# Refining an Antibody Fv Against an Acyl Carrier Protein

The surface that this antibody Fv covered on its target, an acyl carrier protein from Micrococcales, was mostly helical. It comprised a neighbouring serine and histidine, a hydrophobic patch, a lysine and several acidic residues.

Target: MSVDTLSTTIRTALAEAGRLKADAREIPADADLYAAGLTSHATVNVVLELEDALDIEIPDELLVKSTFVSVGALHDALEPLVEQ

Starting Fv: VH: EVQLVESGGGLVQPGGSLRLSCAASGFTFSDASMNWVRQAPGKGLEWVGEIMDKTDNYTTHYAESVKGRFTISRDDSKNSLYLQMNSLKTEDTAVYYCARVVILLESVSEEERKKNPWGQGTTVTVSS VL: DIVMTQTPLSLSVTPGQPASISCKSSQSFERRVLQKRLNWVLQKPGQSPQRLIYELSKRASGVPDRFSGSGSGTDFTLKISRVEAEDVGVYYCMQTLLPYTFGQGTKLEIK

Here is the predicted structure of the unmutated complex.
């Protein structure tokens, strides 16, 4: 999966399930997603969307708040899982 | 020592109001999602609602049976959780517990996640 | 709302024997992120509730290793490898997908 495709997939999952105050397709990659309205409850639904879209299961060590702090952080965490 | 202590329970008539407090110590209160749970006499446990921490924007959620009548708030500077109960009904009669409920994706250490306190409860009786 | 159904509702156990409590959810928790929303709570006689198990299988502070939680899908189990007199009380499963719901409780007694 290309870097552009992964970023698009992440932004789509955030747009559909993240319940953000801002447009997930437009938000800067380093913007704080929690400040934009992401909660721990909404993050569960974002995880479900990502796992479906990427056909993966996100490992336990990545299911921490820091993984979901920004689009960029989420991209960096997921990139190794999809480049296999 | 990890501790939660509820107060403010009492006898109130239907339609009345009551405010419960919960004082916390021995864990990092500001990083915890906090909950109210109640137990009617002779019954099981019923979730009342939650208030999340600052990183979740203090978002609140309520059981349908109390939505619109109960309001949860917190003051992290005082390590305190509150439950404002309005328009009370006889079915609200219960022991009310405050509790830390660990959820996935909290920004806390593993040592903090193991701290799962419940208070001793405070009794609310709604009766004519 | 996700309904949590416990079986049995009452259990009498000889000290030193194992015990097993089942909790069934009305919605499937097939993904690990969902399963980690499953908890177990104990209320000993005359006491407030205490957390035993969080995130499906993790023991809360001070909980002995004779307690273990497991499960997937709709079927979840709390096991006590050797019941002791101090284990008497009512055990509740609880899920933390909104709204949070508890099972009906299972009363454990010593024979």
């Amino acid at each position: 999966m290309s870097v552009d495709t992964l970023s698009t997939t992440i932004r789509t999952a955030l747009a559909e399930a993240g319940r953000l105050k801002a447009d997930a397709r437009e938000i800067p990659a380093d913007a704080d997603l929690y400040a934009a309205g992401l909660t721990s409850h909404a993050t569960v639904n974002v995880v479900l969307e990502l796992e479906d879209a990427l056909d993966i299961e996100i490992p336990d060590e990545l299911l921490v708040k820091s993984t979901f702090v920004s689009v960029g952080a989420l991209h960096d965490a997921l990139e190794p899982l999809v480049e296999q | 020592e990890v501790q939660l202590v509820e107060s403010g329970g009492g006898l109130v008539q239907p339609g009345g109001s009551l405010r419960l407090s919960c004082a916390a110590s021995g864990f990092t209160f500001s990083d915890a999602s906090m909950n109210w749970v109640r137990q009617a006499p002779g019954k099981g446990l019923e979730w009342v609602g939650e208030i999340m921490d600052k990183t979740d924007n203090y978002t609140t959620h309520y059981a349908e049976s109390v939505k619109g009548r109960f309001t949860i708030s917190r003051d992290d500077s005082k390590n305190s959780l509150y439950l404002q109960m309005n328009s009370l009904k006889t079915e609200d009669t219960a022991v009310y517990y405050c509790a830390r409920v660990v959820i996935l994706l909290e920004s806390v250490s593993e040592e903090e996640r193991k701290k799962n306190p419940w208070g001793q409860g405070t009794t609310v009786t709604v009766s004519s | 709302d996700i309904v949590m159904t416990q079986t049995p509702l009452s259990l009498s156990v000889t000290p030193g024997q194992p015990a097993s409590i089942s909790c069934k959810s009305s919605q499937s928790f097939e993904r690990r992120v969902l399963q980690k929303r499953l908890n177990w709570v104990l209320q000993k006689p005359g006491q407030s509730p205490q957390r035993l198990i969080y995130e499906l299988s993790k023991r809360a502070s001070g909980v002995p290793d004779r307690f273990s939680g497991s499960g997937s899908g709709t079927d979840f189990t709390l096991k006590i490898s050797r019941v002791e007199a101090e284990d008497v009380g009512v055990y509740y499963c609880m899920q933390t997908l909104l709204p949070y719901t508890f099972g009906q409780g299972t009363k454990l007694e010593i024979k």

Numbering is sequential along each chain and follows no antibody scheme. Binder residues are marked VH or VL, and all others belong to the target. Every structure and binding effect described here, however plausible, was computed rather than measured.

In the starting model, both antibody chains surrounded target His41. VH Leu105 lay against Thr43, Leu63, Val64 and Phe68, while CDR-H2 reached Tyr34, Ser40 and Lys65. CDR-L1 covered Val44, Val47 and Leu48 and formed salt bridges with the acidic residues. Each round mutated the best design so far, called the reference, and was judged against it.

## The heavy chain near Tyr34 and Lys65

Round 1 introduced VH N57H, and predicted affinity stayed about level. In CDR-H2, histidine made the same hydrogen bond to the Tyr34 backbone as asparagine had, so one polar side chain apparently stood in for another. VH Leu105 lost its backbone hydrogen bond to Ser40 at no evident cost. The starting design remained the reference.

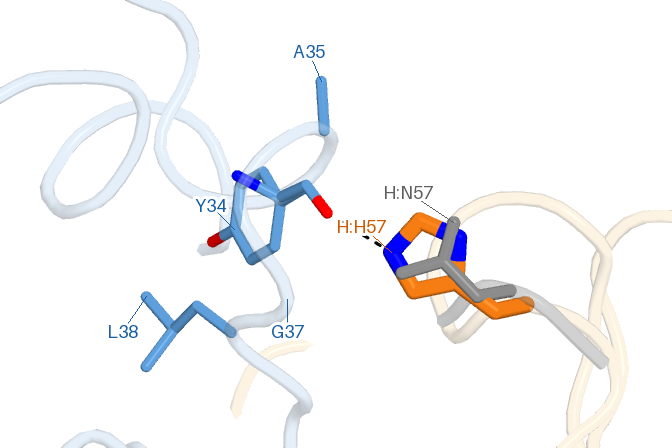
VH N57H, with the old side chain in gray, the new one in orange, and target Tyr34, Ala35, Gly37 and Leu38 in blue. These views use one predicted model apiece and draw its polar contacts as dashes; the discussion ignores those that don't recur across predictions.

Round 2 combined VH N57H + S107D, and predicted affinity rose. VH His57 now rested against Tyr34 as well as bonding to its backbone, while VH Asp107 in CDR-H3 touched Lys65 as serine had. Nearby packing shifted, and hydrogen bonds from VH Thr55 to Lys65 and from VL Arg37 to His41 disappeared. Since VH N57H alone had been neutral, VH S107D probably contributed, either by itself or together with the histidine. Both mutations entered the reference.

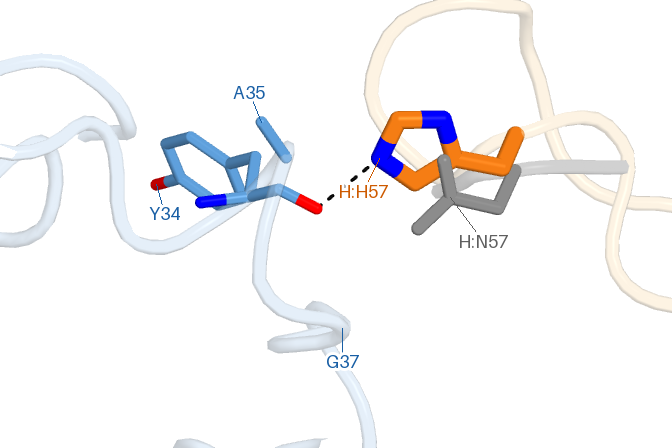
VH N57H in round 2, beside target Tyr34, Ala35 and Gly37.

## The hydrophobic patch, His41 and their surroundings

In round 3, VH L105H left predicted affinity essentially unchanged. This CDR-H3 leucine had contacted Ser40, Thr43, Leu63, Val64, Lys65 and Phe68. Histidine packed against only Thr43 and Leu63, but added a hydrogen bond to Thr43 and a backbone-to-backbone bond with Lys65. The polar gains may have offset the lost coverage. The mutation was not kept.

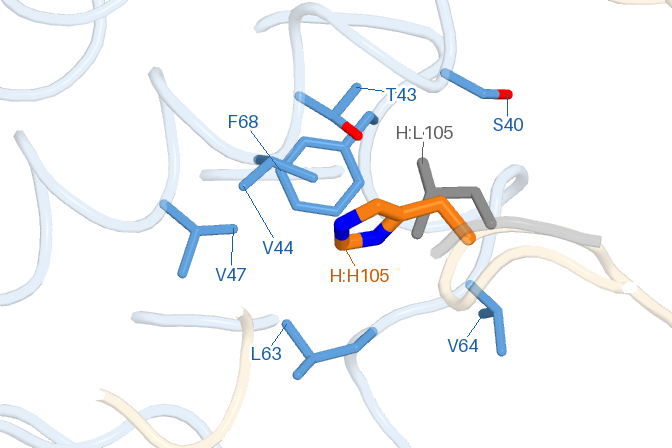
VH L105H among target Ser40, Thr43, Val44, Val47, Leu63, Val64 and Phe68.

Round 4 tested VL Y100R in CDR-L3, and predicted affinity fell. Tyrosine had both leaned on His41 and hydrogen-bonded to it, whereas arginine only grazed it. A flexible, charged chain seemed a poor substitute for a rigid ring that offered a flat face and a well-placed hydroxyl. The tyrosine stayed.

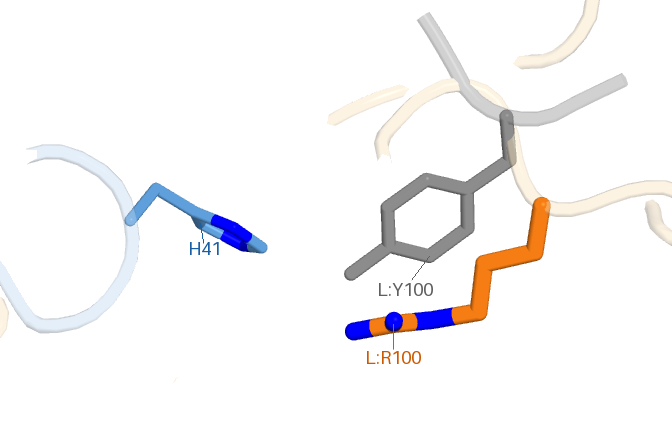
VL Y100R next to target His41.

With VH L105F in round 5, predicted affinity rose. Phenylalanine preserved the backbone hydrogen bond to Ser40 and most of leucine's contacts, giving up Lys65 and reaching Val44. The larger ring plausibly covered the hydrophobic patch more fully. CDR-H2 adjusted too, with VH Thr55 regaining its hydrogen bond to Lys65 and VH His57 meeting Gly37. This design became the reference.

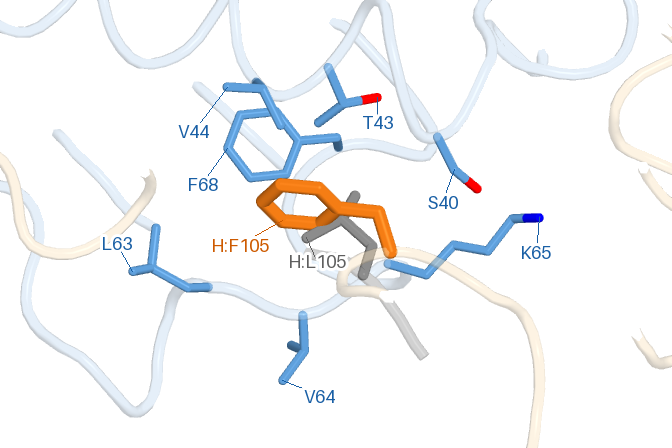
VH L105F with target Ser40, Thr43, Val44, Leu63, Val64, Lys65 and Phe68.

Round 6, VH D107N, made no appreciable difference to predicted affinity. Asparagine lay against Lys65 just as aspartate had. The two have similar shapes but differ in charge, which suggested that a negative charge was unnecessary here, even beside a lysine. The reference kept aspartate.

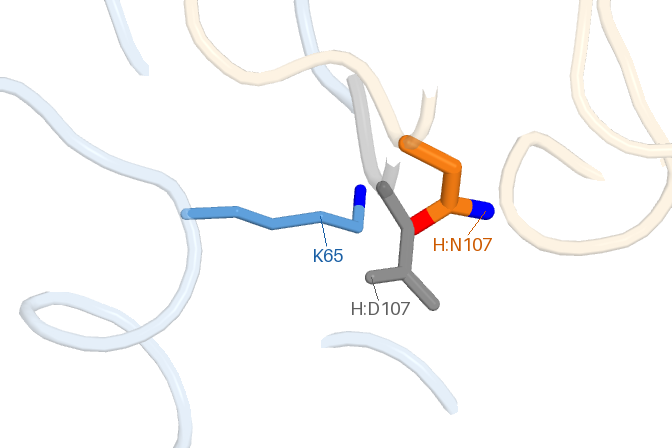
VH D107N beside target Lys65.

Round 7 made VH I103Y in CDR-H3, and predicted affinity dropped. Isoleucine had pressed against His41, but tyrosine found no lasting contact with the target. The hydrogen bonds from VH Phe105 to Ser40 and from VL Arg37 to His41, the latter having re-formed in the reference, were lost as well. The ring probably did not fit this space, and new salt bridges to Lys65 did not compensate. Isoleucine was retained.

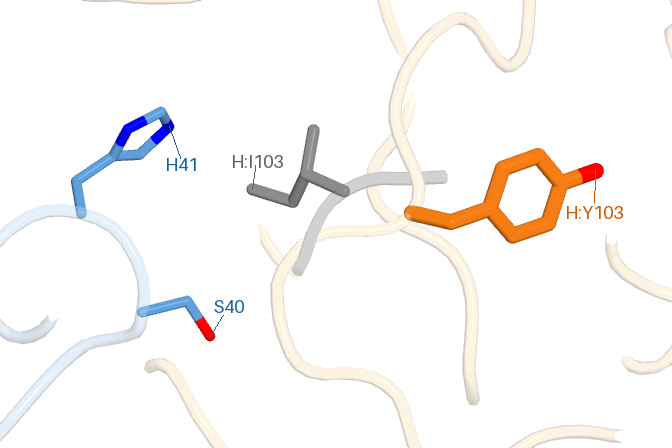
VH I103Y with target Ser40 and His41.

## CDR-L1 along Val44 and Leu48

In round 8, VL V33W lowered predicted affinity. Tryptophan kept valine's contacts with Val44, Val47 and Leu48, extended to Glu51 and Leu63, and hydrogen-bonded to Glu51. Elsewhere, however, VH Ile103 left His41 and VH Phe105 lost its bond to Ser40. The bulky indole may have shifted the Fv, gaining local contact at the expense of the wider fit. It was discarded.

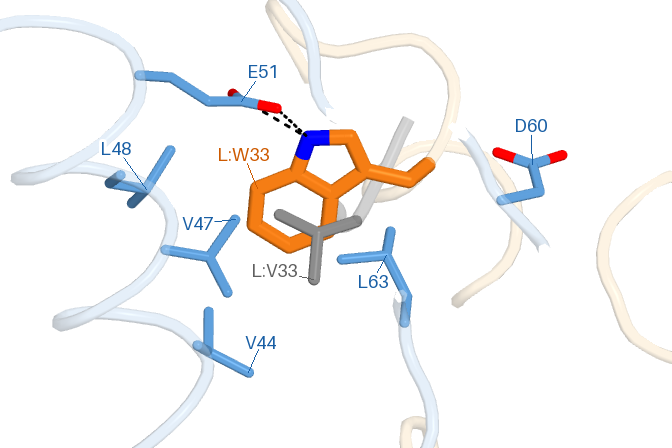
VL V33W among target Val44, Val47, Leu48, Glu51, Asp60 and Leu63.

Round 9 tried VL L34T, and predicted affinity held steady. The smaller, more polar threonine still touched Leu48, so this contact did not appear to require leucine's full hydrophobic bulk. The reference was unchanged.

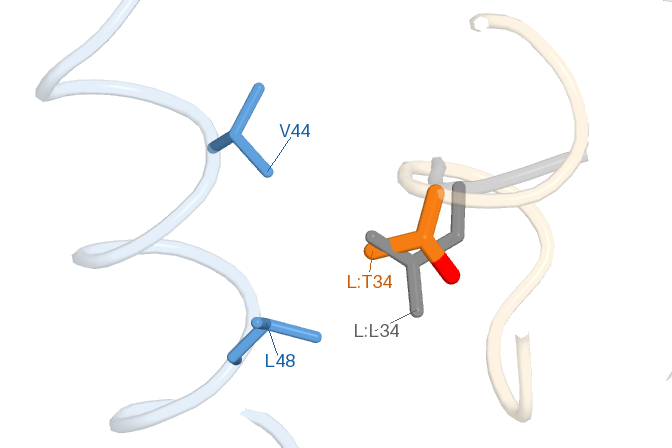
VL L34T near target Val44 and Leu48.

Round 10 brought VL R37Q and a rise in predicted affinity. Arginine had hydrogen-bonded to His41, while glutamine merely brushed Val44, so the contacts did not explain the gain. One possibility is that partly burying arginine's charge cost more than its hydrogen bond returned. The mutation joined the three VH changes in the reference.

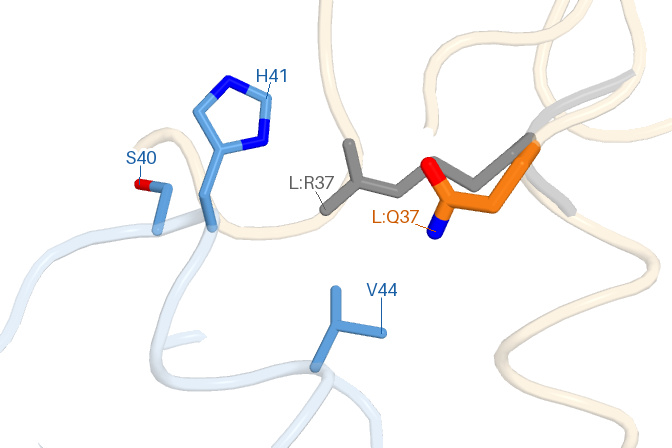
VL R37Q with target Ser40, His41 and Val44.

## CDR-H3 and CDR-L3 around Ser40 and His41

Round 11 paired VH F105L + VL L98D, and predicted affinity fell sharply. VH Leu105 still covered Thr43, Leu63, Val64 and Phe68 but lost Ser40 and Val44. VL Leu98 had rested on His41, whereas the aspartate replacing it made no stable target contact. CDR-H2 also lost some packing. This round alone could not divide the loss between the mutations, and neither was kept.

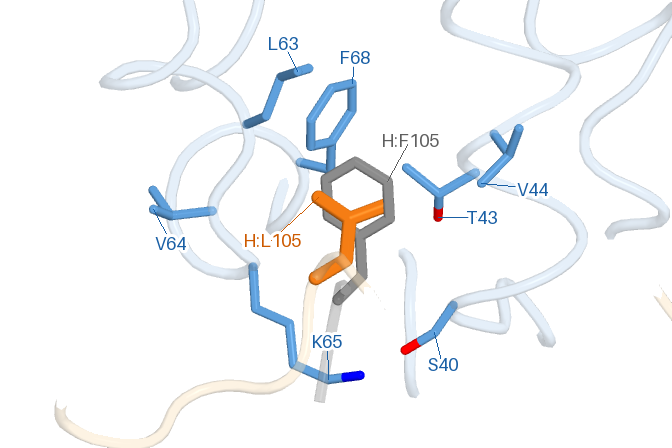
VH F105L in round 11, with target Ser40, Thr43, Val44, Leu63, Val64, Lys65 and Phe68.

Round 12 applied VH F105L alone, and predicted affinity fell, though less steeply. Leucine held Ser40 and Val44 this time but missed Phe68, so it seemed unable to span the patch as phenylalanine did. The comparison also implied that VL L98D had deepened the previous loss, perhaps by putting a charge where His41 had had a nonpolar neighbour. Phenylalanine stayed.

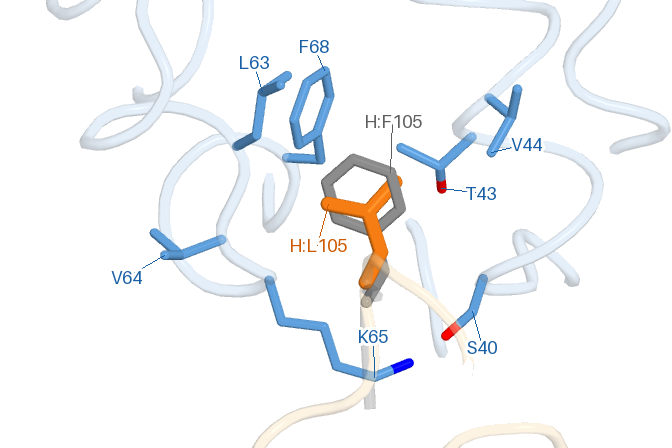
VH F105L in round 12, with target Ser40, Thr43, Val44, Leu63, Val64, Lys65 and Phe68.

After VH F105I in round 13, predicted affinity declined. Isoleucine kept the backbone bond to Ser40 and touched Thr43, Leu63, Val64 and Lys65, but reached neither Val44 nor Phe68. VH Ile103 also came away from His41. Hydrophobicity alone apparently could not replace the ring's size and shape, and the reference stood.

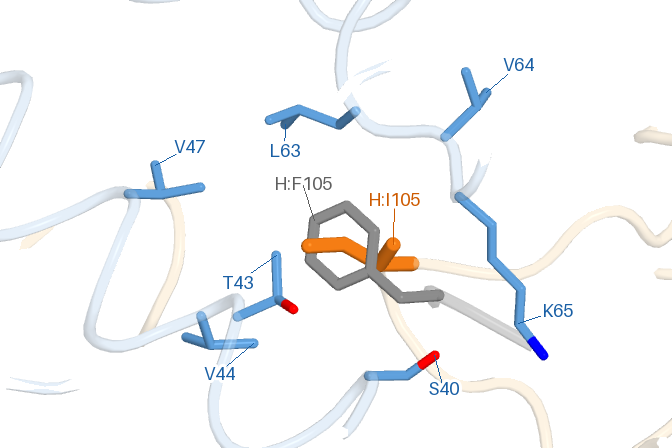
VH F105I among target Ser40, Thr43, Val44, Val47, Leu63, Val64 and Lys65.

## The Leu48 and Lys65 sides of the patch

Round 14 introduced VL V33A, with little effect on predicted affinity. Valine had sat against Val44, Val47, Leu48 and Leu63, a surface that alanine only skimmed. New contacts from VL Arg31 to the Leu48 backbone and from VL Lys36 to Leu63 may have compensated. Valine was retained, although the position had tolerated shrinking better than enlargement to tryptophan.

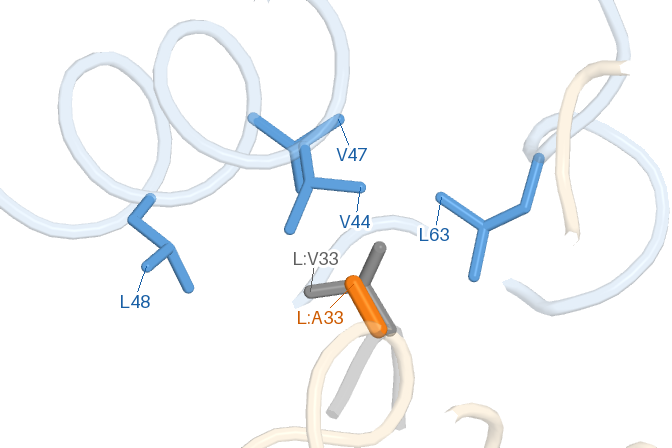
VL V33A with target Val44, Val47, Leu48 and Leu63.

In round 15, VH D107Q left predicted affinity about where it was. Glutamine, longer than aspartate and uncharged, made the same contact with Lys65. Like asparagine, it argued against a need for charge here, and it was not adopted.

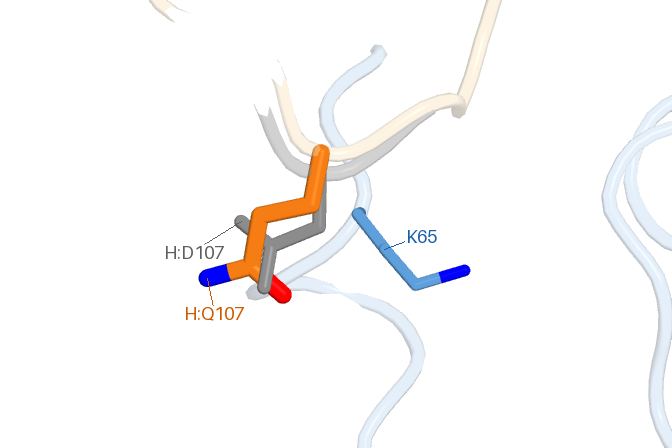
VH D107Q beside target Lys65.

Round 16 placed VH T55W in CDR-H2, and predicted affinity scarcely moved. Threonine's hydrogen bond to Lys65 gave way to glancing contacts with Tyr34 and Lys65. That bond appeared dispensable, and the indole probably remained largely exposed to solvent. The reference kept threonine.

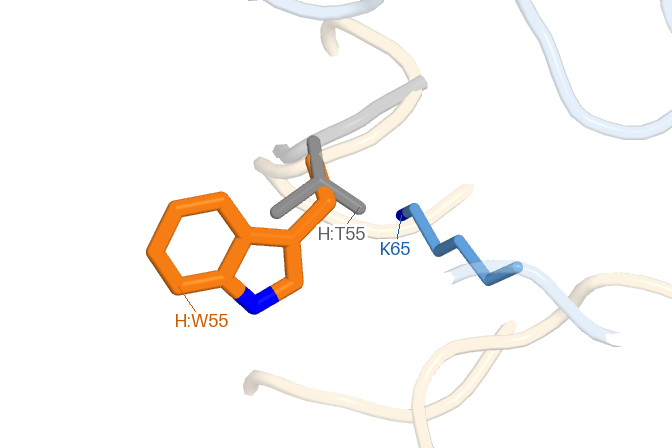
VH T55W near target Lys65.

Round 17 combined VH D56L + F105Y, and predicted affinity fell. In CDR-H2, VH Asp56 had hydrogen-bonded to both the side chain and backbone of Ser40. Leucine touched Tyr34, Ser40 and Lys65 but could not make those bonds. VH Tyr105 covered most of the same patch as phenylalanine, although it left Ser40 and its backbone bonded to Lys65 instead. Losing the bonds to Ser40 was a plausible cause, but neither mutation was tested alone. Both were dropped.

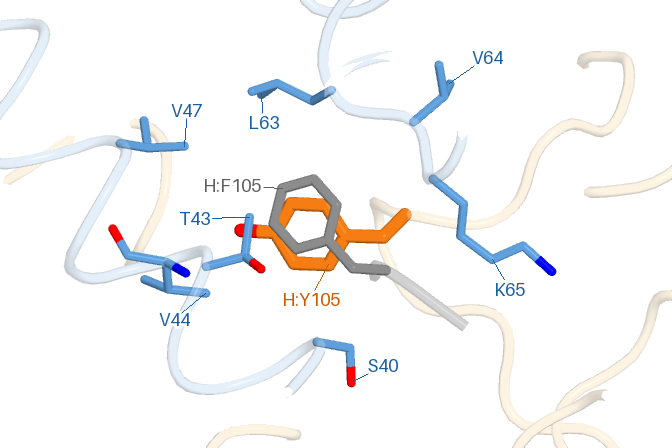
VH F105Y with target Ser40, Thr43, Val44, Val47, Leu63, Val64 and Lys65.

With VL L34M in round 18, predicted affinity remained much the same. Methionine rested on Leu48 as leucine and threonine had, again suggesting a permissive position. Leucine stayed in the reference.

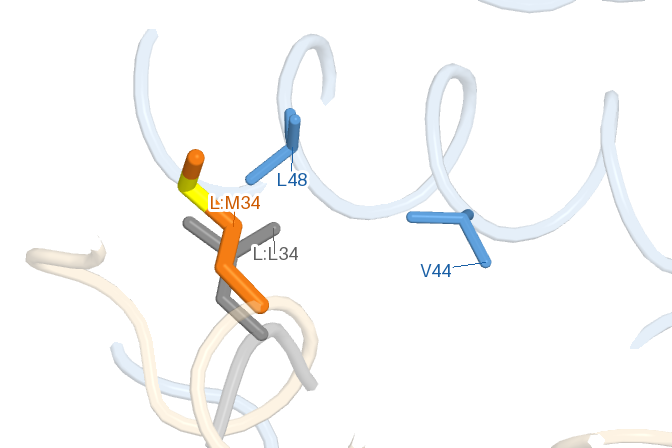
VL L34M near target Val44 and Leu48.

## The interface as a whole

The best design was the reference established in round 10, carrying VH N57H + S107D + L105F and VL R37Q. Its predicted affinity was far above that of the starting Fv, and its interface was modelled with confidence.

Final Fv: VH: EVQLVESGGGLVQPGGSLRLSCAASGFTFSDASMNWVRQAPGKGLEWVGEIMDKTDHYTTHYAESVKGRFTISRDDSKNSLYLQMNSLKTEDTAVYYCARVVILFEDVSEEERKKNPWGQGTTVTVSS VL: DIVMTQTPLSLSVTPGQPASISCKSSQSFERRVLQKQLNWVLQKPGQSPQRLIYELSKRASGVPDRFSGSGSGTDFTLKISRVEAEDVGVYYCMQTLLPYTFGQGTKLEIK

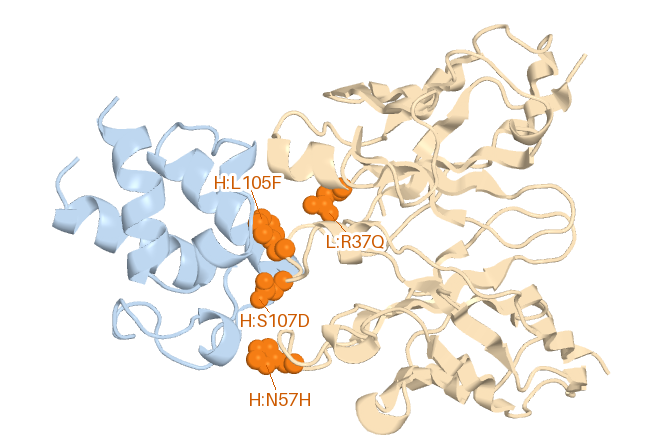
The final complex, with the target in pale blue, the Fv in pale orange and the side chains that differ from the start as orange spheres.

The predictions favored a broad, nonpolar ring at VH position 105, spanning the target patch from Val44 to Phe68. Phenylalanine outperformed leucine and isoleucine there, while histidine only matched leucine. Around His41, they favored VL Tyr100 with its ring and hydroxyl, and the aliphatic VH Ile103 and VL Leu98. They also preferred neutral glutamine to arginine at VL position 37. At Ser40, a hydrogen-bond acceptor such as VH Asp56 looked useful, though that evidence came from a double mutation.

VH His57 and VH Asp107 helped as a pair, with no apparent need for the aspartate's charge. VH position 55 and VL position 34 tolerated the replacements tried, and VL position 33 suited a small nonpolar residue. VH Glu50 and VH Met52 also contacted His41, and the basic VL Arg31, VL Arg32 and VL Lys36 complemented target Glu51, Asp52, Glu57 and Asp60, but none of these binder positions was varied.

The changes to avoid, by these predictions, were charged replacements for the side chains packed around His41, large aromatics at VH position 103 or VL position 33, and smaller aliphatic substitutes for VH Phe105.